# Side-chain changes in a minibinder against a cyclophilin-like protein

The starting design was a 67-residue minibinder of three helices, modelled against a cyclophilin TM1367-like domain-containing protein from an unclassified Desulfotomaculum.

Target sequence: MKIIIESGASSWQATINQTPTGQLIFEALPFKCTANRWGKEIYFIIPVAADLEPGSTNVVSKGDLGYWPTGNAFCIFFGATPISEGNKIVAASAVNIFGSIAGDLESLDQVADGDEIYVKKA

Starting design: RLEELRRELRRLIEENRPYIRALFEGEEDFPTVRARIFRMVEVFDEEEFEEFLERLRRAVERVRAAQ

The predicted pose of the binder on its target:
């Protein structure tokens, strides 16, 4: 399932997987949200509620899309968070990995705290 | 227990200002990085908070040891 993430003049393509969380998020699109920065992670509150799934983890990979149930947040991981260890990217809490973002991940660094984020079906 | 954890977090942050800033790669001033940390922990339950605080302490120590 393909989606587009937009902020300002920039856009990124992503793919949502077949997990229950991924399906819920895709069905609830589109979103207009406000970005929060946490090192090389962007997260924003979305109107989706889902519980942690058996595949949940707080050690993630560059380009992962995660859903954080406690914060009701769509998370984009594109580098180290403030609590990351060595070569591992460590989320502040466990997330469901529901997809991956493609393209120039370093350009995500232009998204600032408080910037608008649009997410829509491709 | 959450109030105790919040006090421990505040102490850790205030006693380690330059190392805390360094975890955000020095891109933001201290009031900003403090606000981001407290924004994130605002919704944590006790287990999430304890694990986060432990990881933040380790991260601060890693930065301090590399100085």
């Amino acid at each position: 399932m393909k989606i587009i993430i937009e902020s300002g003049a920039s856009s990124w393509q992503a793919t949502i997987n077949q997990t229950p969380t991924g399906q819920l998020i895709f069905e609830a699109l589109p979103f207009k949200c406000t970005a929060n920065r946490w090192g090389k992670e962007i997260y924003f509150i979305i109107p989706v509620a889902a519980d942690l799934e058996p595949g949940s983890t707080n050690v993630v990979s560059k380009g992962d899309l995660g859903y954080w149930p406690t914060g009701n947040a769509f998370c984009i991981f594109f580098g180290a968070t403030p609590i990351s260890e060595g070569n591992k990217i460590v989320a502040a809490s466990a997330v469901n990995i529901f997809g991956s973002i493609a393209g120039d991940l370093e350009s995500l660094d232009q998204v600032a705290d408080g910037d608008e984020i649009y997410v829509k079906k491709a | 227990r959450l109030e105790e954890l919040r006090r421990e977090l505040r102490r850790l942050i205030e006693e380690n200002r330059p190392y805390i800033r360094a975890l955000f790669e020095g891109e933001e001033d201290f009031p900003t990085v403090r606000a981001r940390i407290f924004r994130m922990v605002e919704v944590f339950d006790e287990e999430e908070f304890e694990e986060f605080l432990e990881r933040l302490r380790r991260a601060v120590e890693r930065v301090r040891a590399a100085q």

The binder's Phe24, Ile37, Met40 and Phe52 gathered around target Trp38, while Val43 and Phe44, in the loop after helix 2, covered target Trp68. Helices 1 and 3 leaned on the target loop carrying Pro82 and Ile83, and salt bridges reached target Lys40, Glu85 and Asp113.

All structures and outcomes here were predicted computationally, and none was tested by experiment. Each candidate changed binder residues in the best design so far and was compared with that design.

## 1. Position 40

Changing methionine 40 to proline made the design rank far worse. From helix 2, methionine had reached target Trp38, Tyr43 and Ala92, whereas proline met only Trp68. Binder Arg36 and Arg62 also lost their salt bridges. Proline lacks a backbone amide hydrogen and may have disturbed the helix.

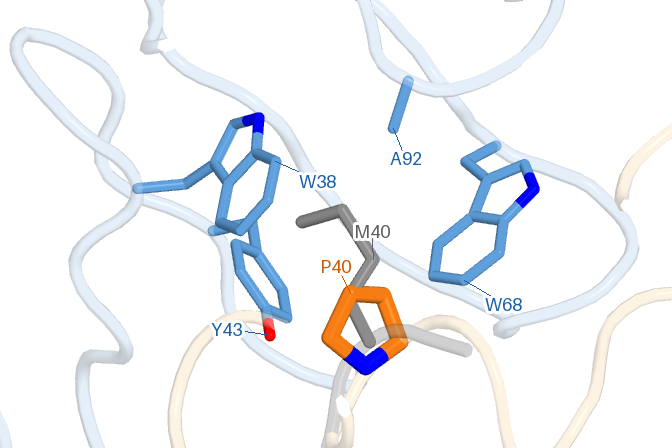
Methionine 40 (gray) to proline (orange), with target Trp38, Tyr43, Trp68 and Ala92 in blue. These views use one predicted model apiece and draw its polar contacts as dashes; the discussion ignores those that don't recur across predictions.

## 2. Position 24

The change of phenylalanine 24 to glutamate ranked far worse. The helix 1 ring had rested against target Trp38 and Pro82, and without it the binder could not be placed reliably. A charge was probably ill suited to that nonpolar surface.

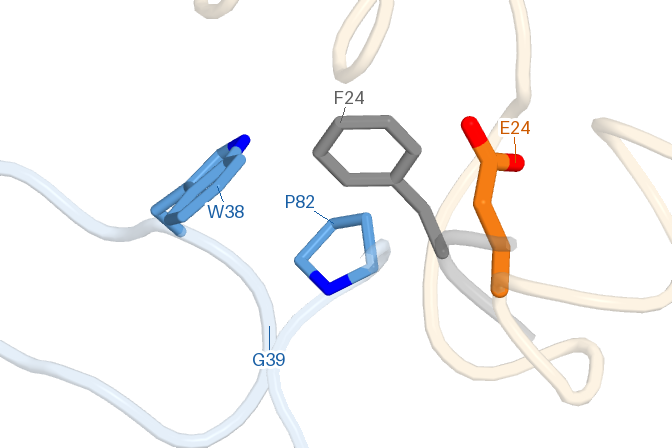
Phenylalanine 24 to glutamate, with target Trp38, Gly39 and Pro82.

## 3. Positions 23 and 62

Together, leucine 23 to tyrosine and arginine 62 to glycine ranked far worse, leaving the binding arrangement uncertain. Leu23 in helix 1 had touched target Pro82. Arg62 in helix 3 had paired with target Glu85 and hydrogen-bonded to the backbone of Ser84. Either added bulk or the loss of these polar links could have been responsible.

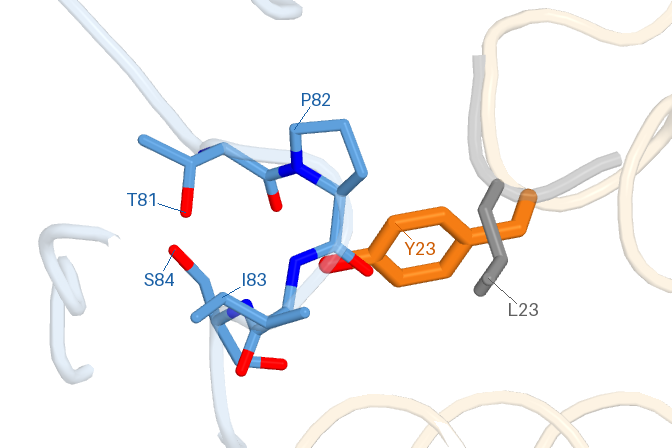
Leucine 23 to tyrosine, overlaid on the earlier design's pose, with target Thr81 to Ser84.

## 4. Position 44

A far worse ranking followed the change of phenylalanine 44 to tryptophan. This loop residue had lain against target Trp68, and the candidate yielded no dependable complex. The larger ring may not have fitted the available space.

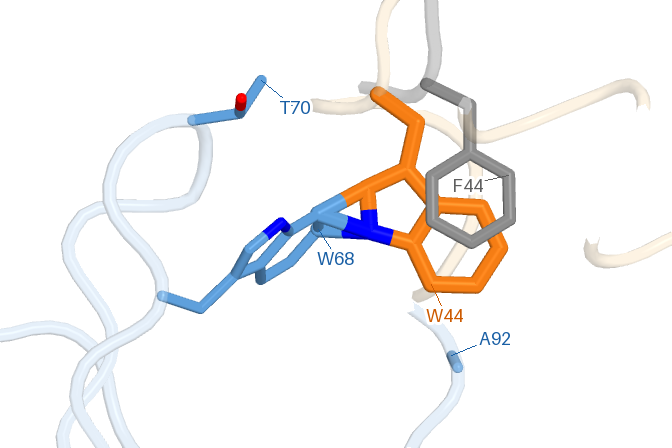
Phenylalanine 44 to tryptophan, with target Trp68, Thr70 and Ala92.

## 5. Positions 36 and 51

The candidate combining arginine 36 to methionine with glutamate 51 to glycine ranked better, and both changes were kept. In helix 2, Arg36 had formed a salt bridge with target Asp113 while lying against target Arg37; methionine simply rested on Asp113. In helix 3, Glu51 had grazed target Asn58, and glycine made no lasting contact. Binder Arg55 lost its contacts with target Glu85 and Val90. Removing a positive charge beside Arg37 may have helped, but neither change was tested alone.

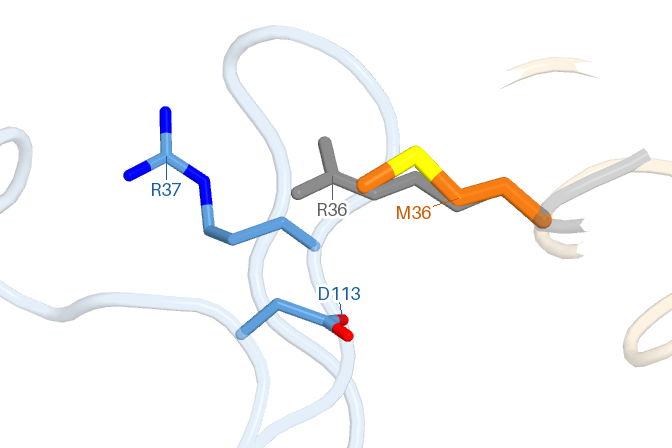
Arginine 36 to methionine, with target Arg37 and Asp113.

## 6. Positions 24, 36 and 44

Changing phenylalanine 24 to asparagine, methionine 36 to asparagine and phenylalanine 44 to isoleucine gave a candidate that ranked far worse and had no trustworthy placement. Losing the rings against target Trp38 and Trp68 was a plausible cause, although the change beside target Asp113 could also have contributed.

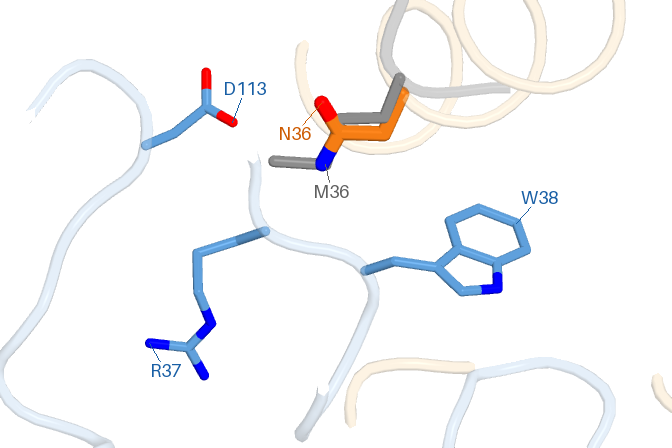
Methionine 36 to asparagine, with target Arg37, Trp38 and Asp113.

## 7. Position 43

With valine 43 changed to proline, the candidate ranked better and became the best design so far. Proline retained valine's contacts with target Trp68 and Thr70. Binder Glu25 gained a salt bridge to target Lys40, and binder Arg39 and Met40 recovered contacts with target Tyr43, although binder Glu48 lost a hydrogen bond to Trp68. Proline restricts the backbone and may have held this loop in a suitable shape.

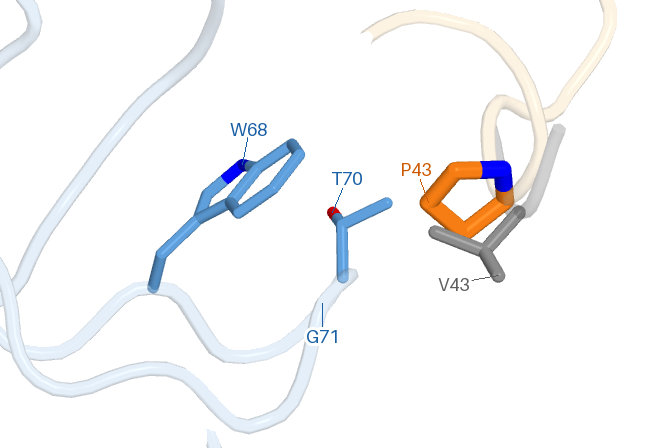
Valine 43 to proline, with target Trp68, Thr70 and Gly71.

## 8. Positions 23, 25 and 62

The combination of leucine 23 to tryptophan, glutamate 25 to glutamine and arginine 62 to tyrosine ranked far worse. It enlarged the side chain at target Pro82 and removed charges that had paired with target Lys40 and Glu85. The predicted complex was unreliable, and these effects could not be separated.

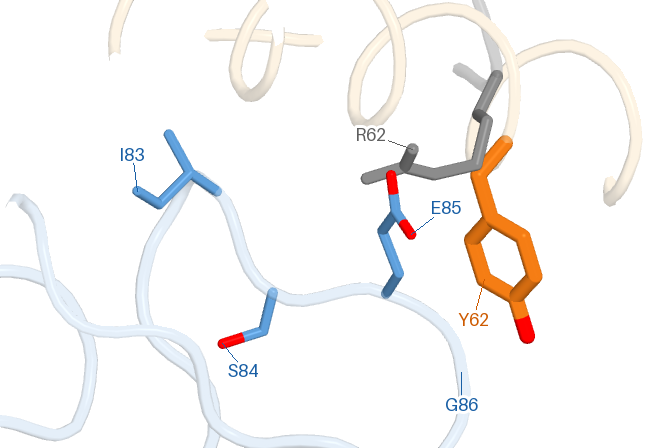
Arginine 62 to tyrosine, with target Ile83 to Gly86.

## 9. Position 40

Changing methionine 40 to tryptophan left the design ranking far worse. The ring kept contact with target Trp38, Tyr43 and Ala92 but exchanged Trp68 for Glu41, and binder Arg39 lost its hydrogen bond to Tyr43. The site seemed to admit this bulk only at the expense of neighbouring interactions.

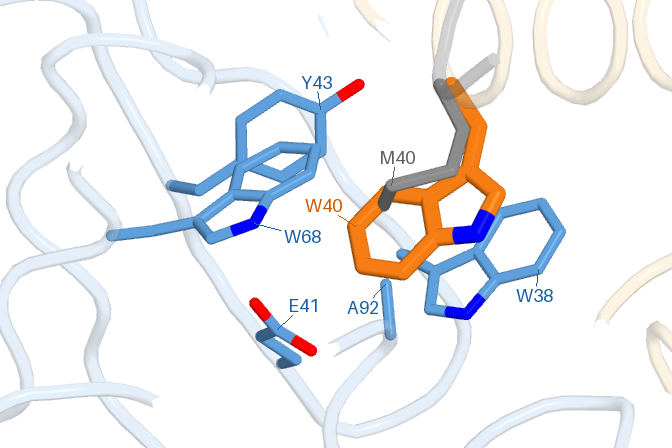
Methionine 40 to tryptophan, with target Trp38, Glu41, Tyr43, Trp68 and Ala92.

## 10. Position 40

The change of methionine 40 to glutamate also ranked far worse. Glutamate hydrogen-bonded to target Tyr43, but lost Trp68 and sat near the like charge of target Glu41. Repulsion and the cost of burying a carboxylate probably outweighed the new bond.

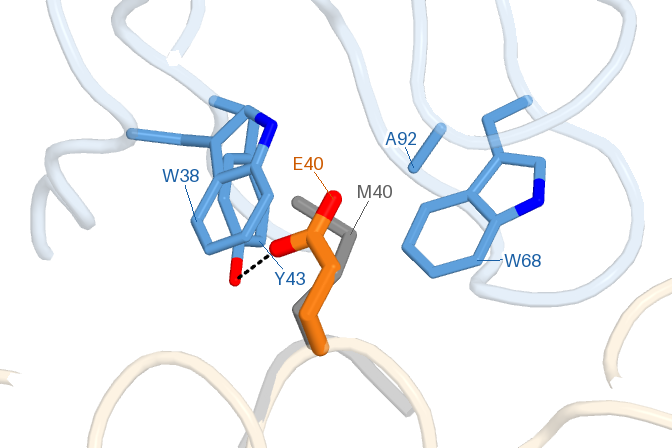
Methionine 40 to glutamate, with target Trp38, Tyr43, Trp68 and Ala92.

## 11. Position 55

The candidate changing arginine 55 to tyrosine ranked far worse. This helix 3 arginine had lain along target Ile83, and with tyrosine the binder's position became uncertain. A rigid ring may have been unable to follow the surface as a flexible chain did.

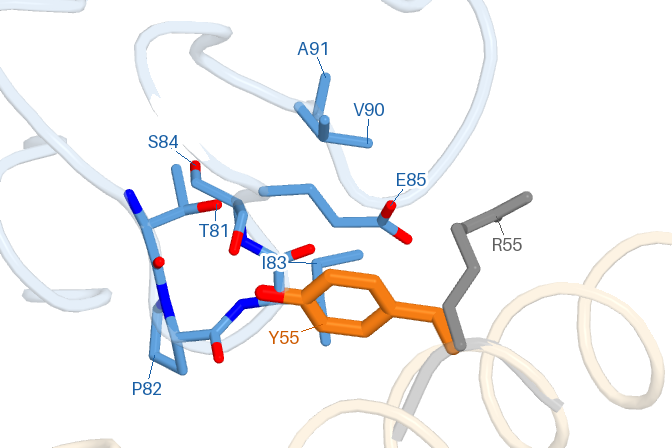
Arginine 55 to tyrosine, overlaid on the earlier design's pose, with target residues including Ile83, Glu85 and Val90.

## 12. Positions 27, 40 and 45

Glutamate 27 to arginine, methionine 40 to isoleucine and aspartate 45 to serine together ranked better, and all were carried forward. Loop residue Glu27 had paired with target Lys40 but sat near the negative Asp109. Arginine instead formed a salt bridge with Asp109 and a hydrogen bond to its backbone, despite approaching the target's positive Arg37 and Lys40.

Isoleucine preserved methionine's contacts with target Trp38, Tyr43, Trp68 and Ala92, while loop position 45 had no persistent contact before or after. Binder Arg39 gained a hydrogen bond to the backbone of target Arg37. The Asp109 pairing offered a plausible explanation, but no single change could be credited.

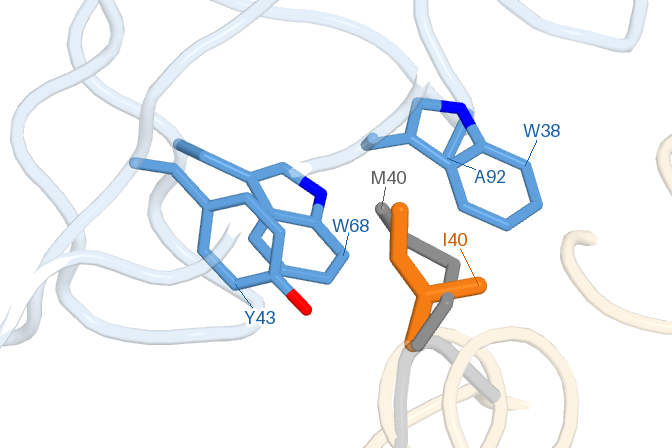
Methionine 40 to isoleucine, with target Trp38, Tyr43, Trp68 and Ala92.

## 13. Positions 52 and 58

Pairing phenylalanine 52 to alanine with arginine 58 to glutamate, both in helix 3, produced a far worse ranking and no reliable complex. Phe52 had contacted target Trp38, Ile83 and Ala92, and Arg58 had paired with target Glu85. A hydrophobic cavity, charge repulsion or both could have accounted for the result.

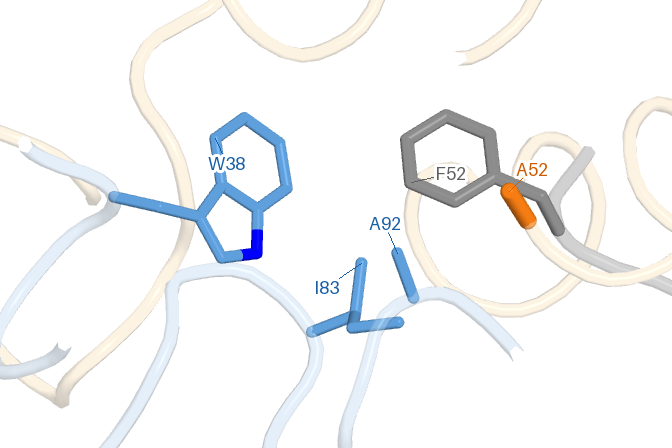
Phenylalanine 52 to alanine, overlaid on the earlier design's pose, with target Trp38, Ile83 and Ala92.

## 14. Position 36

After the change of methionine 36 to alanine, the design ranked worse. Alanine gave up the contact with target Asp113 and only brushed Arg37 and Trp38. Binder Arg39 lost hydrogen bonds to target Tyr43 and the Arg37 backbone, suggesting that methionine had helped to position it.

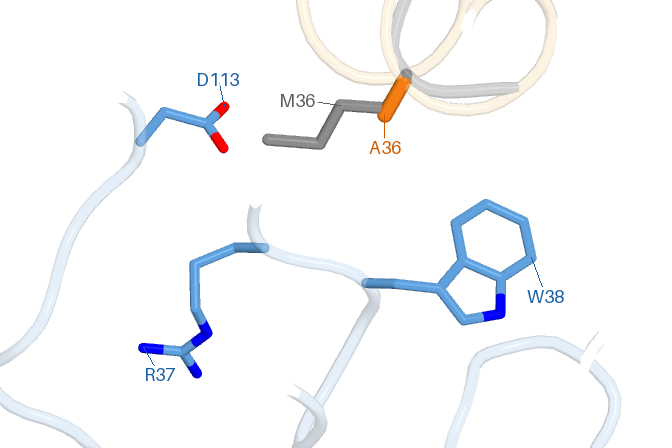
Methionine 36 to alanine, with target Arg37, Trp38 and Asp113.

## 15. Positions 27, 36 and 62

A candidate carrying arginine 27 to glutamine, methionine 36 to glutamate and arginine 62 to phenylalanine ranked far worse and could not be positioned with confidence. The old residues had met target Asp109, Asp113 and Glu85, respectively. Removing positive charges and adding a negative one probably made a poorer match to these acidic groups.

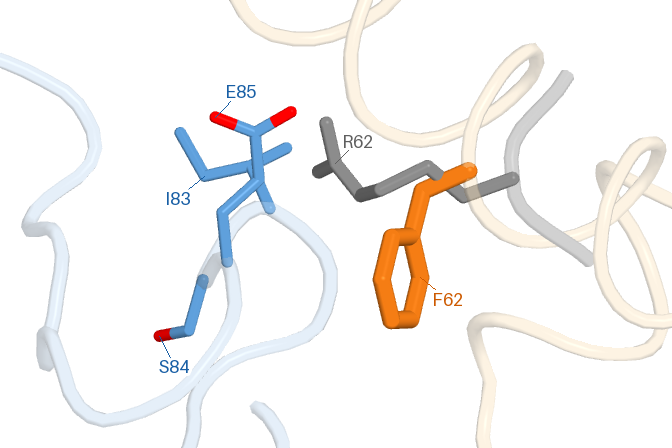
Arginine 62 to phenylalanine, with target Ile83, Ser84 and Glu85.

## 16. Position 44

Changing phenylalanine 44 to asparagine led to a far worse ranking. The loop's ring had covered target Trp68 and Ala92, and no convincing arrangement emerged without it. A small polar amide presumably could not replace that hydrophobic surface.

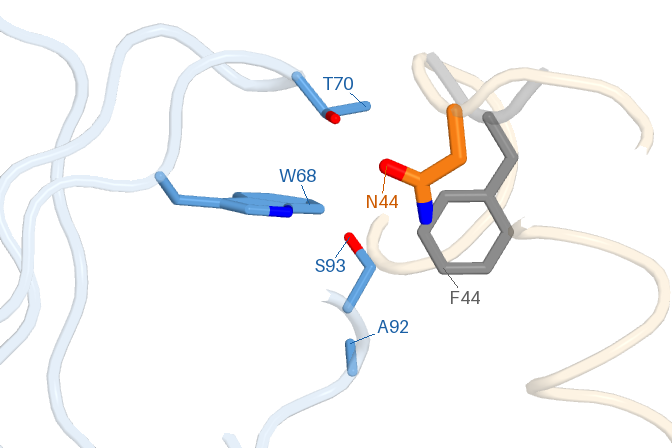
Phenylalanine 44 to asparagine, overlaid on the earlier design's pose, with target Trp68, Thr70, Ala92 and Ser93.

## 17. Positions 23 and 56

Leucine 23 to phenylalanine, combined with leucine 56 to tryptophan, ranked far worse. From helices 1 and 3, the leucines had touched target Pro82 and Ile83, respectively. Aromatic replacements may have crowded this target loop, though the structure was too uncertain to show it.

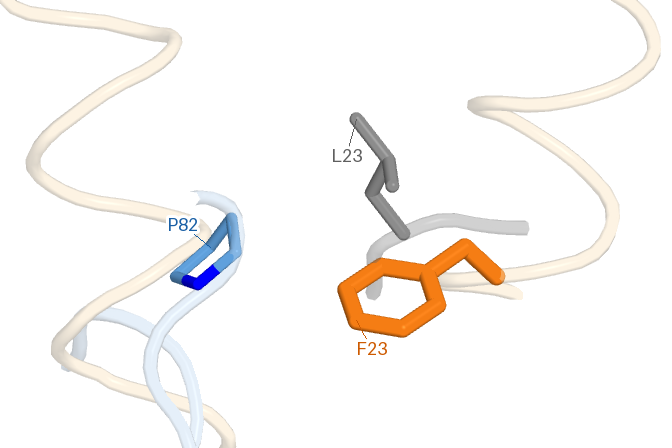
Leucine 23 to phenylalanine, overlaid on the earlier design's pose, with target Pro82.

## 18. Position 24

With phenylalanine 24 changed to leucine, the candidate ranked far worse. Leucine still reached target Pro82 but no longer Trp38. Binder Pro43 also lost target Trp68, and binder Arg39 its bond to the target Arg37 backbone. Hydrophobicity alone appeared insufficient without the ring's reach and shape.

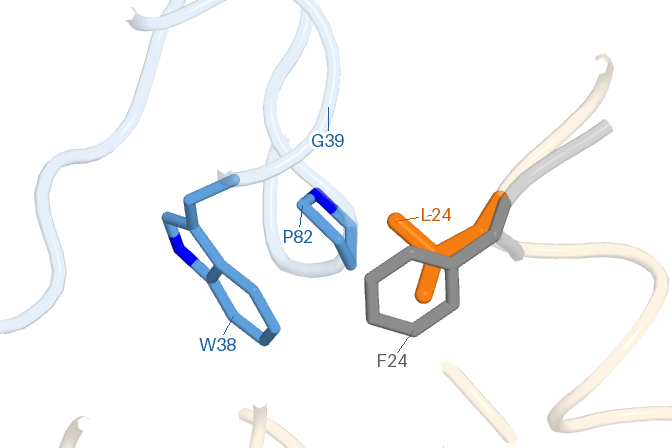
Phenylalanine 24 to leucine, with target Trp38, Gly39 and Pro82.

## 19. Position 62

The change of arginine 62 to lysine ranked about the same and was not kept. Lysine only skimmed target Glu85 and Gly86, giving up arginine's salt bridge and backbone hydrogen bond. The contacts did not explain this tolerance, although a nearby positive charge may have sufficed.

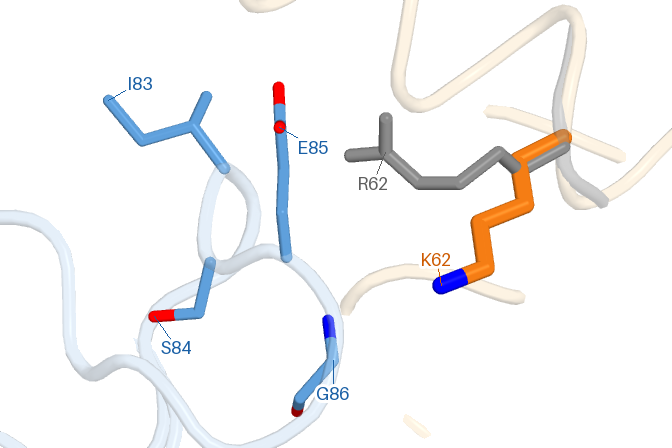
Arginine 62 to lysine, with target Ile83 to Gly86.

## What the predictions favored

Candidate 12 was the best overall, ranking far better than the start, with a confidently predicted interface. It carried arginine 36 to methionine, glutamate 51 to glycine, valine 43 to proline, glutamate 27 to arginine, methionine 40 to isoleucine and aspartate 45 to serine.

Final design: RLEELRRELRRLIEENRPYIRALFEGREDFPTVRAMIFRIVEPFSEEEFEGFLERLRRAVERVRAAQ

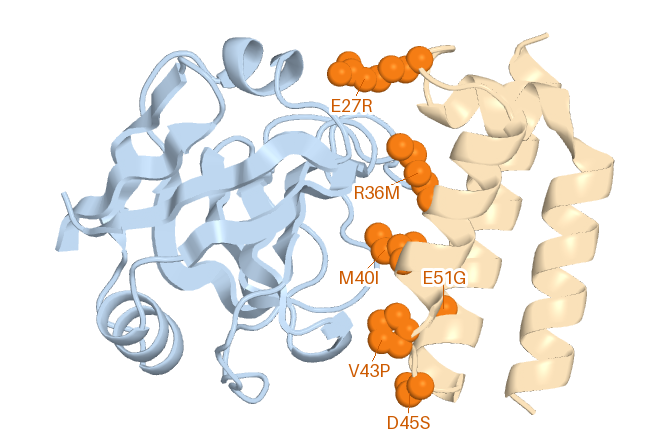
The final complex, with the target in pale blue, the binder in pale orange and side chains that differ from the start as orange spheres.

The predictions favored closely fitted hydrophobic cover over target Trp38 and Trp68: phenylalanine at binder positions 24 and 44, isoleucine or methionine at 40, and proline at loop position 43. Binder Leu23, Ile37, Phe52 and Leu56 completed the nonpolar face, though none was changed alone.

Around that face, the favored design placed Arg27 by target Asp109, Met36 and Arg39 by target Asp113, Arg55 along target Ile83, and Arg58 and Arg62 by target Glu85, with lysine comparable at 62. Binder Glu48, which like Arg39 was never varied, hydrogen-bonded to target Thr70 and Ser93.

On the binder, the predictions disfavored glutamate at 24 or 40, proline at helical position 40, larger rings at 40 or 44, tyrosine at 55, and leucine at 24, alanine at 36 or asparagine at 44. Aromatic residues at 23 and uncharged ones at 62 also appeared best avoided, although that evidence came only from combined changes.